Scientist: The target is a type II toxin-antitoxin system RelE/ParE family toxin from Gammaproteobacteria: MTDGNLLEIGNEYRLTNSSLSDIVLTIREVMRIFKTRYFHRWAKSENLSDSQLKTAISELMKGLHDGDLGSYIYKKRIPILGKGKRGGLRTIIAYRAEDKAFFVYGYAKNVQANITPKEKEAYKKLSKTYFDMKELELQSLLKIGELIEVL

The starting binder is a nanobody, numbered sequentially along its chain: EVQLVESGGGVVQPGGSLRLSCAASGFTLSNFVGYWYRQAAGIERELIASISTDGSTYYVDSVKGRFTISRDNSENTMYLQMNSLRAEDTGLYYCTAFGSDVFGRAAPLAGRYWGQGTLVTVSS

Modelled complex:
Amino acid sequence: MTDGNLLEIGNEYRLTNSSLSDIVLTIREVMRIFKTRYFHRWAKSENLSDSQLKTAISELMKGLHDGDLGSYIYKKRIPILGKGKRGGLRTIIAYRAEDKAFFVYGYAKNVQANITPKEKEAYKKLSKTYFDMKELELQSLLKIGELIEVL
Amino acid sequence: EVQLVESGGGVVQPGGSLRLSCAASGFTLSNFVGYWYRQAAGIERELIASISTDGSTYYVDSVKGRFTISRDNSENTMYLQMNSLRAEDTGLYYCTAFGSDVFGRAAPLAGRYWGQGTLVTVSS
């Protein structure tokens, strides 16, 4: 979506003036963001807010991430208050530009040091599955609580 | 080895009933999202019902009130009870299981798994 005073930079739009800000807030192109049921429970236990998830996706859309694992799977750190780069939470995101983002896994470094090859293959399988889903399939998962949309 | 095997398909008259079964082996079905799809000749497969790991269900409008998805964890089997069948319900019915748990031992089982299908024909 591009109208009037909107500047498009990849999948991200920026406000350019005050009159555009009113229009952009109502018609802004928004990446749809989802959490798996598992990730939602983990994020809740870590007090990780949806606002922090939105920020992580915004950064990922600009190409900022902590590893491209292939098959649209990315590692992304989310900083937590009072901790440096090494103290934050780690997330695994299935992200495809101009499409959708799915938070599929999360961990703290003190709980898990590295992703195993088997886990990496699992993330790739999930990525393929989610991006192959039609809207009706996504809606079914939302209705039964196996996916949660970040609004 | 992960397997899903459908059974219970057959020929039935309009208004009749059938119960489809989906027996799972190589994994614990209750840890997976279960689905039934159907495919009429010349058409892409379409979702008709799903059941979550906690038992919540979803149905597309065309089958809601007529079909019931359920699971028997002791038999590691998912079911589709189909009532008030119509000619447009004719098709190949597939069960699927989707594992989104990538944690620990469950990681190798992540992904979507399909059965071979069982044919349902509704005709007078």

Colleague: Every structure and binding outcome discussed here is a computational prediction, not a measurement.

Scientist: What does S56->Y + G104->P do to the binder?

Colleague: Predicted binding is unchanged, so the starting design remains the running best. In CDR2, tyrosine rests against target I144 as serine does, and in CDR3, proline only grazes target E119, like glycine. Neither finds a new partner.

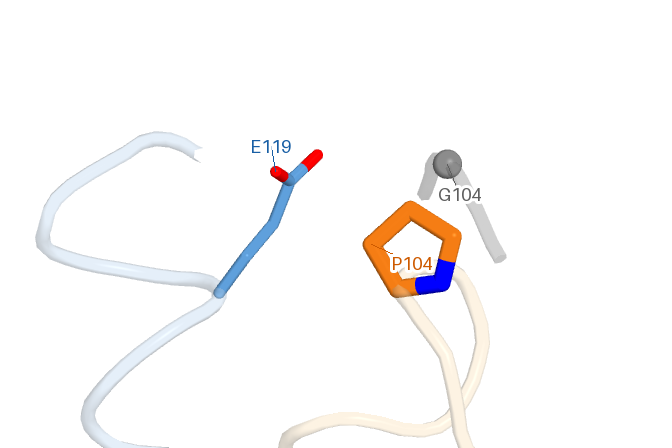
G104->P near target E119, with the old side chain in gray, the new one in orange and the target in blue. These views use one predicted model apiece and draw its polar contacts as dashes; a bond that most other predictions lack is treated as absent in the text.

Scientist: And Y58->F, in CDR2?

Colleague: It leaves predicted binding unchanged. Either ring lies against target L136, S140 and K143, which suggests that the hydroxyl adds little.

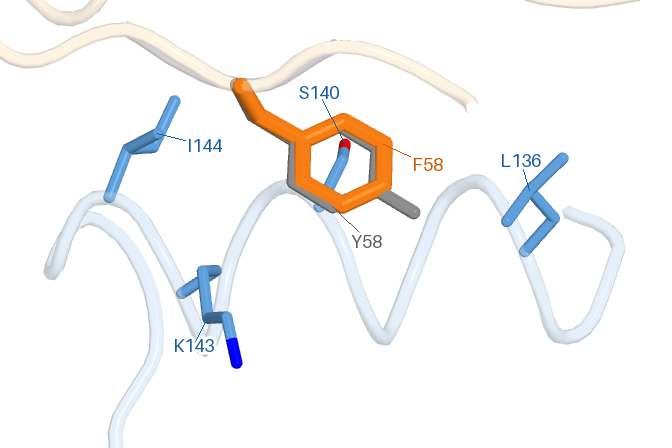
Y58->F with target L136, S140, K143 and I144.

Scientist: What about D101->N + P108->E, both in CDR3?

Colleague: Predicted binding is improved, and this mutant becomes the running best. Position 101 has no consistent target contact before or after. Proline 108 only skims target K118 and K125, whereas glutamate settles against K118 and forms a salt bridge. Pairing opposite charges is a plausible reason, but the mutations come together, so neither can take the credit alone.

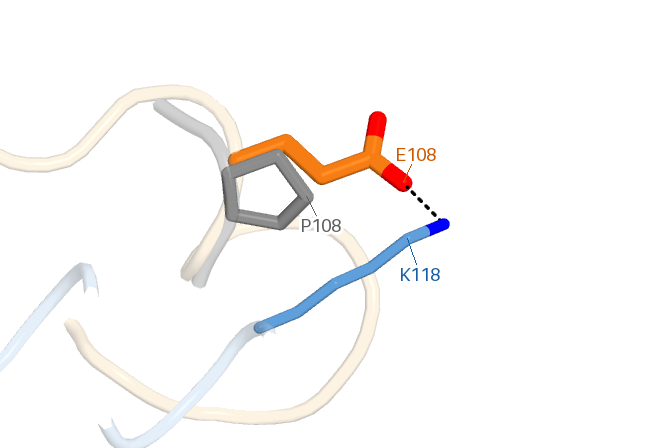
P108->E beside target K118.

Scientist: How does T28->A in CDR1 fare?

Colleague: Predicted binding is unchanged, and threonine stays. Neither residue keeps up any contact with the target.

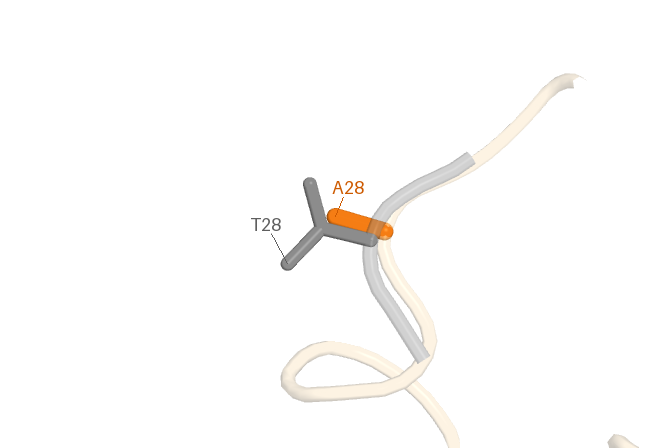
T28->A, with no target residue close enough to draw.

Scientist: What happens with S52->V in CDR2?

Colleague: Predicted binding is greatly reduced. Valine still meets target I144 and E146, as serine does, but neighboring binder T53 loses its backbone hydrogen bond to E146. Binder S56 also parts from target I144, and binder V102 from target L126. The branched side chain probably needs more room than this snug spot allows.

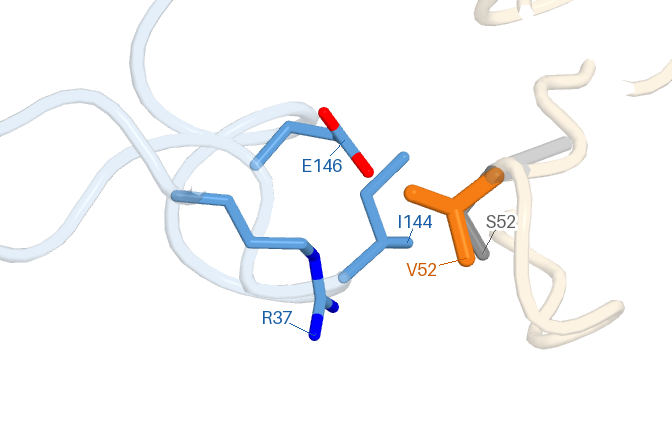
S52->V among target R37, I144 and E146.

Scientist: And A110->V in CDR3?

Colleague: That leaves predicted binding unchanged. Alanine touches target A122, and valine also reaches K125 and L126 on the same helix. Meanwhile binder V102, A107 and R112 lose touch with target L126, E119 and T129, respectively, so gains and losses may cancel. Alanine stays.

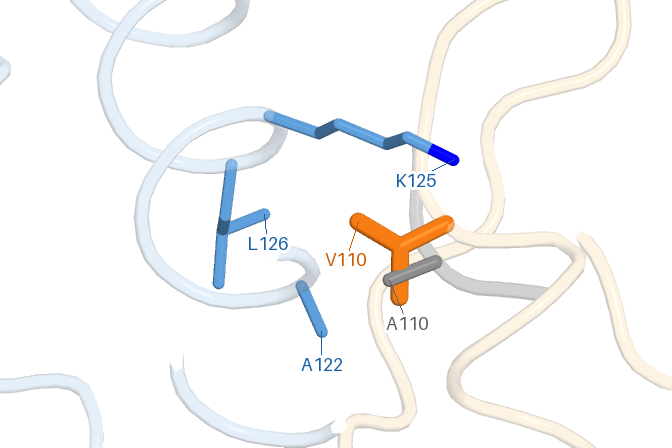
A110->V with target A122, K125 and L126.

Scientist: What does E108->L do?

Colleague: It sharply reduces predicted binding. Leucine cannot form glutamate's salt bridge and hardly reaches target K118. Along the loop, binder V102 loses target Y105 and L126, and binder A107 loses target E119, though binder S100 gains target T36. In this design, glutamate seems to help hold CDR3 in place, and it is kept.

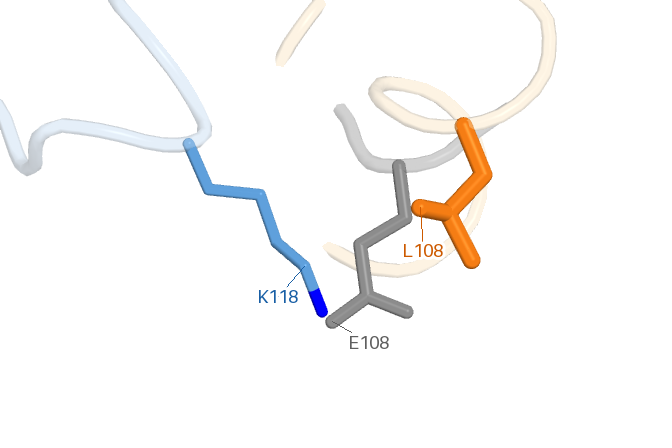
E108->L beside target K118.

Scientist: How about S52->I + G99->M?

Colleague: Predicted binding is reduced. Isoleucine keeps the contact with target I144 but not E146, and binder T53 loses its hydrogen bonding to E146. Target L141 trades binder V33 for Y35. In CDR3, methionine only brushes target L126, as glycine does. The resemblance to S52->V suggests crowding at 52, although methionine may share the blame.

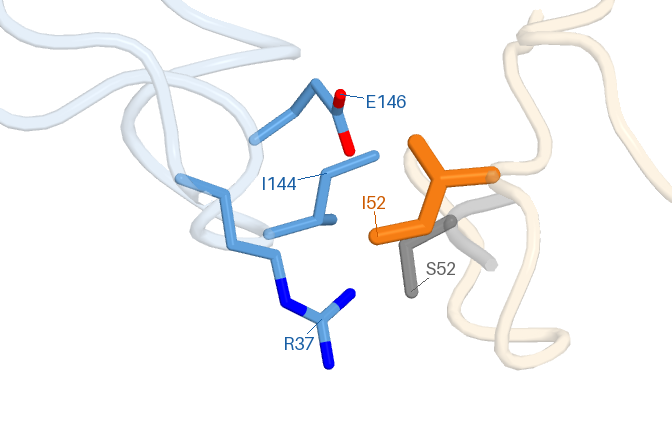
S52->I among target R37, I144 and E146.

Scientist: What comes of T57->V + G111->E?

Colleague: Predicted binding is unchanged, and neither is carried forward. Position 57 in CDR2 stays at the fringe of target I144. In CDR3, glutamate turns a glancing approach to target K125 into a salt bridge, but binder F98 loses target L126 and Y130, and binder V102 loses target Y105. Those lost hydrophobic contacts may offset the new charge pair.

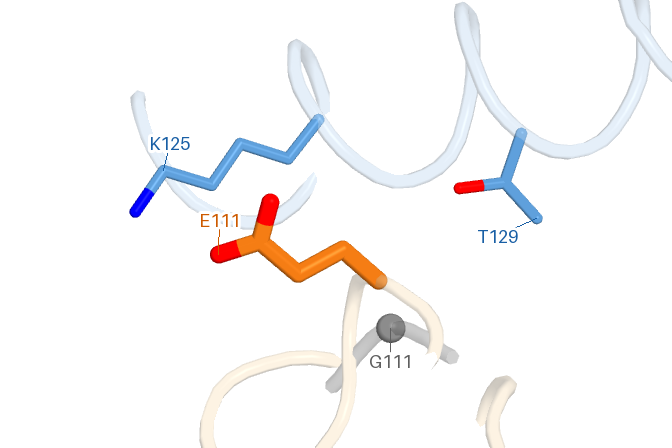
G111->E with target K125 and T129.

Scientist: And G34->L in CDR1?

Colleague: Here predicted binding is improved, and L34 joins N101 and E108 in the running best. Neither glycine nor leucine has a lasting target contact, so the effect looks indirect. Adjacent binder Y35 now lies against target E137 and L141 and hydrogen-bonds to E137, while binder Y37 and R112 ease away from target E137 and T129, respectively. Leucine may fill space within the nanobody and steady Y35.

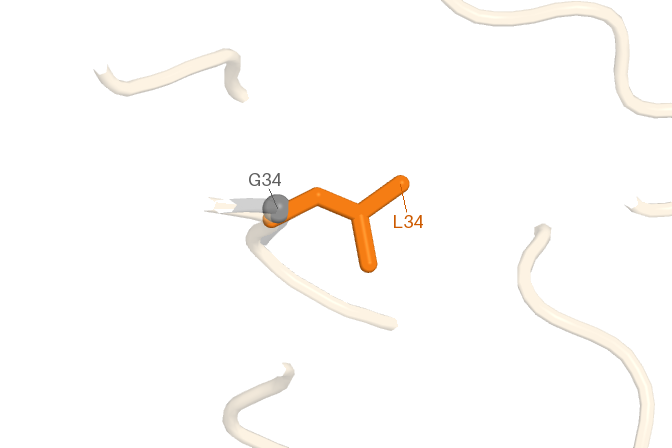
G34->L, with no target residue close enough to draw.

Scientist: What about F103->L in CDR3?

Colleague: Predicted binding comes out unchanged, so phenylalanine stays. Leucine sits against the same target residues, Y38 and Y105, suggesting that a sizable hydrophobic side chain serves here without being aromatic.

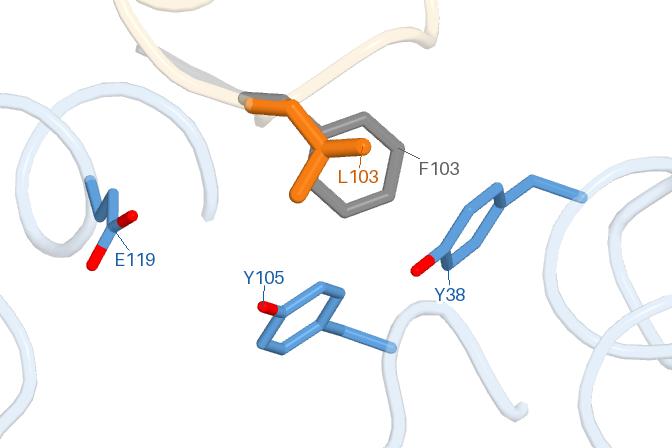
F103->L with target Y38, Y105 and E119.

Scientist: How does G99->N fare?

Colleague: It improves predicted binding and enters the running best. Asparagine, like glycine, scarcely meets target L126, but the loop around it gains contacts: binder N101 with target Y38, binder V102 with target V104, and binder F103 with target F39. Replacing a flexible glycine with asparagine may favor a better-fitting loop shape. Binder E108 loses its contact and salt bridge with target K118, so that pair is apparently dispensable in this arrangement.

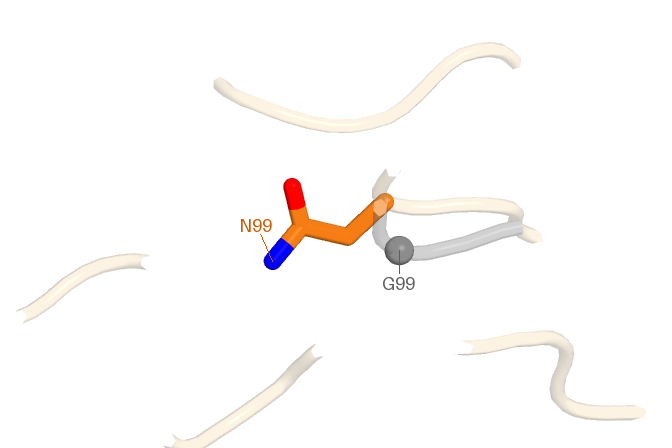
G99->N, with no target residue close enough to draw.

Scientist: What does V33->I + R112->L do?

Colleague: Predicted binding is unchanged, and the running best stands. In CDR1, isoleucine touches target L141 and E146 just as valine does. In CDR3, leucine keeps arginine's contact with target T129 but gives up the salt bridge to target E137. Binder Y35 also lets go of target E137 and L141, while binder Y37 moves against E137. The contacts don't explain why these losses cost so little.

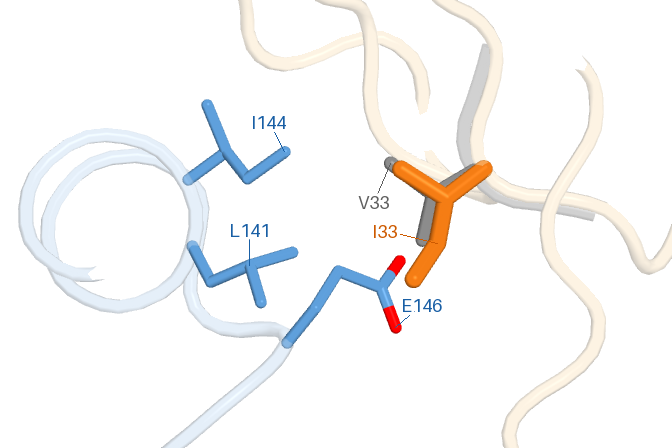
V33->I with target L141, I144 and E146.

Scientist: And T57->V by itself?

Colleague: Alone, it leaves predicted binding unchanged. Threonine and valine are similar in shape, and both lie almost out of reach of target I144.

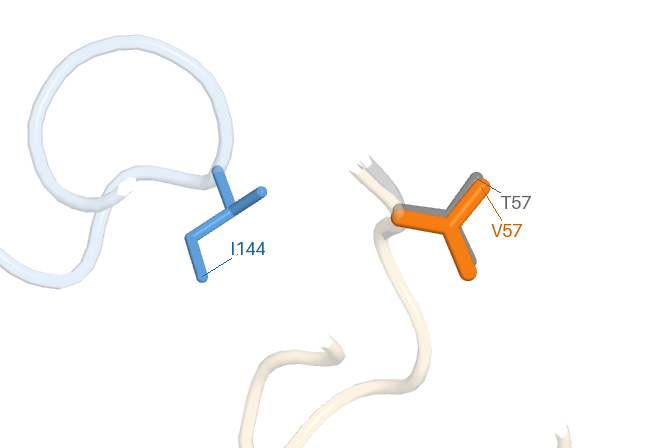
T57->V near target I144.

Scientist: What happens with S100->T in CDR3?

Colleague: Predicted binding is reduced, so serine stays. Serine lightly touches target T36, Y38, L126 and Y130, and threonine only the latter pair. Binder N101, V33 and Y58 lose target Y38, L141 and L136, respectively, although the salt bridge from binder E108 to target K118 returns. The extra methyl group may nudge the loop and shift how the nanobody sits.

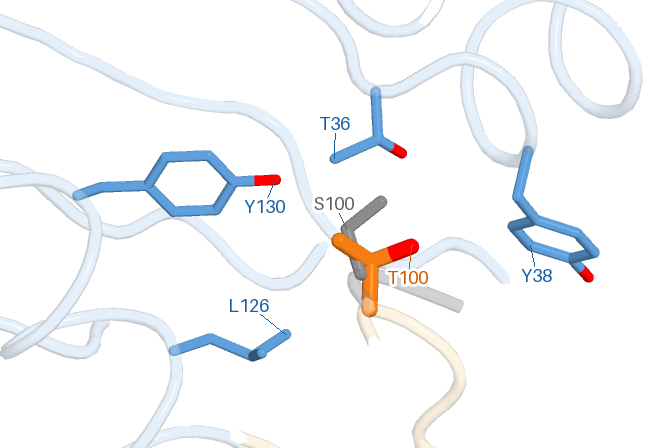
S100->T among target T36, Y38, L126 and Y130.

Scientist: How about I51->Y in CDR2?

Colleague: Predicted binding is unchanged. Both residues make only marginal contact with target I144, so the ring appears to add nothing to the interface.

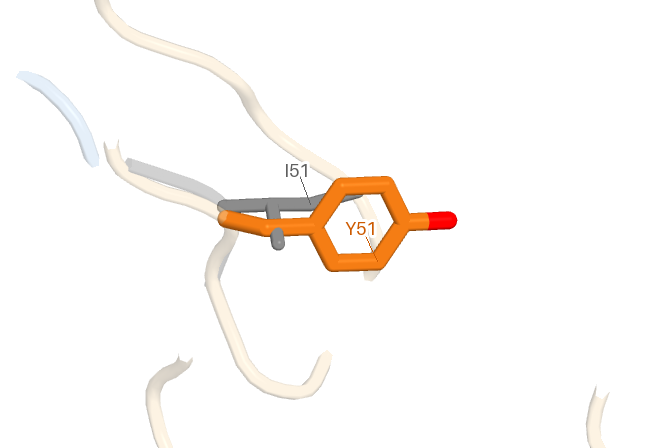
I51->Y, with no target residue close enough to draw.

Scientist: And S56->R + R112->K?

Colleague: With this pair, predicted binding is unchanged. Arginine 56 keeps serine's contact with target I144 and adds a hydrogen bond to its backbone. Lysine 112 preserves the contact with target T129 and the salt bridge to target E137. Binder V33 loses target L141, and binder Y35 yields its place against E137 to Y37 and loses its hydrogen bond, perhaps cancelling the gain.

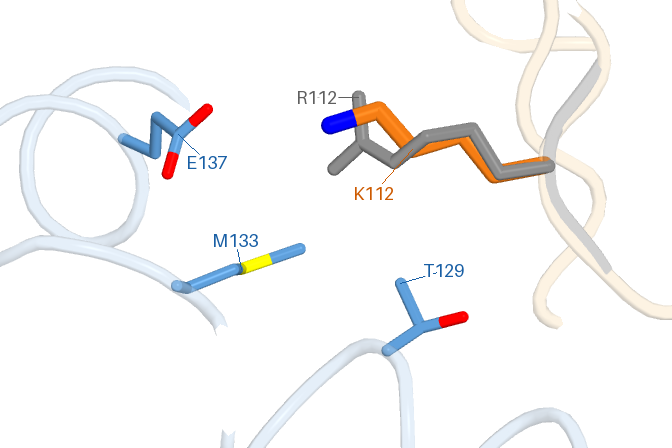
R112->K with target T129, M133 and E137.

Scientist: Which design ranks best overall?

Colleague: The one carrying G34->L + G99->N + D101->N + P108->E, whose predicted binding is greatly improved over the start and whose interface is modelled with confidence: EVQLVESGGGVVQPGGSLRLSCAASGFTLSNFVLYWYRQAAGIERELIASISTDGSTYYVDSVKGRFTISRDNSENTMYLQMNSLRAEDTGLYYCTAFNSNVFGRAAELAGRYWGQGTLVTVSS

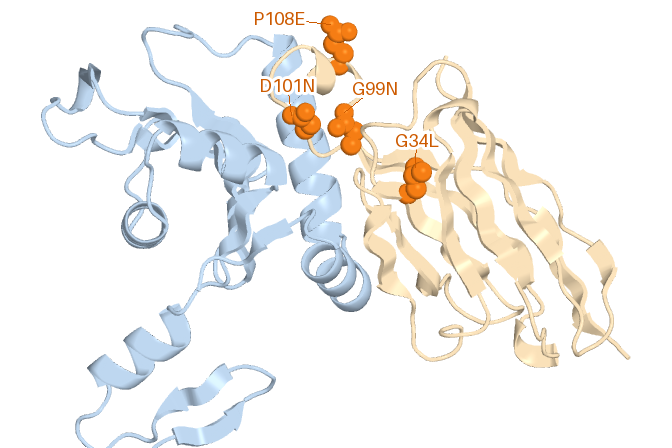
The whole final complex, with the target in pale blue, the binder in pale orange and the side chains that differ from the start as orange spheres.

Scientist: So what does this target want from a binder?

Colleague: The predictions favor hydrophobic CDR3 side chains on the target's aromatic-rich surface. Binder F98 covers target L126, T129 and Y130; binder V102 meets target V104, Y105, A122, Y123 and L126; and binder F103 sits among target Y38, F39, W42, Y105 and G106. Leucine also serves at 103 in the mutant tried.

Around that patch, the models favor matched polar groups. Binder T53 hydrogen-bonds to target R37 and E146, binder Y35 and Y37 hydrogen-bond to target E137, and binder D54 and E44 pair with target R37 and K134, respectively. An aromatic ring at binder 58 covers target L136, S140 and K143, with or without a hydroxyl. Binder L34 and N99 are favored too, probably because they position their neighbors.

The predictions argue against branched replacements for the small serines at binder 52 and 100, and against leucine in place of glutamate at 108, even though the final model lacks that glutamate's salt bridge. Mutants that add contacts at binder 56, 110 or 111 lose others and bring no predicted gain, so judge each mutation by what happens across the whole interface.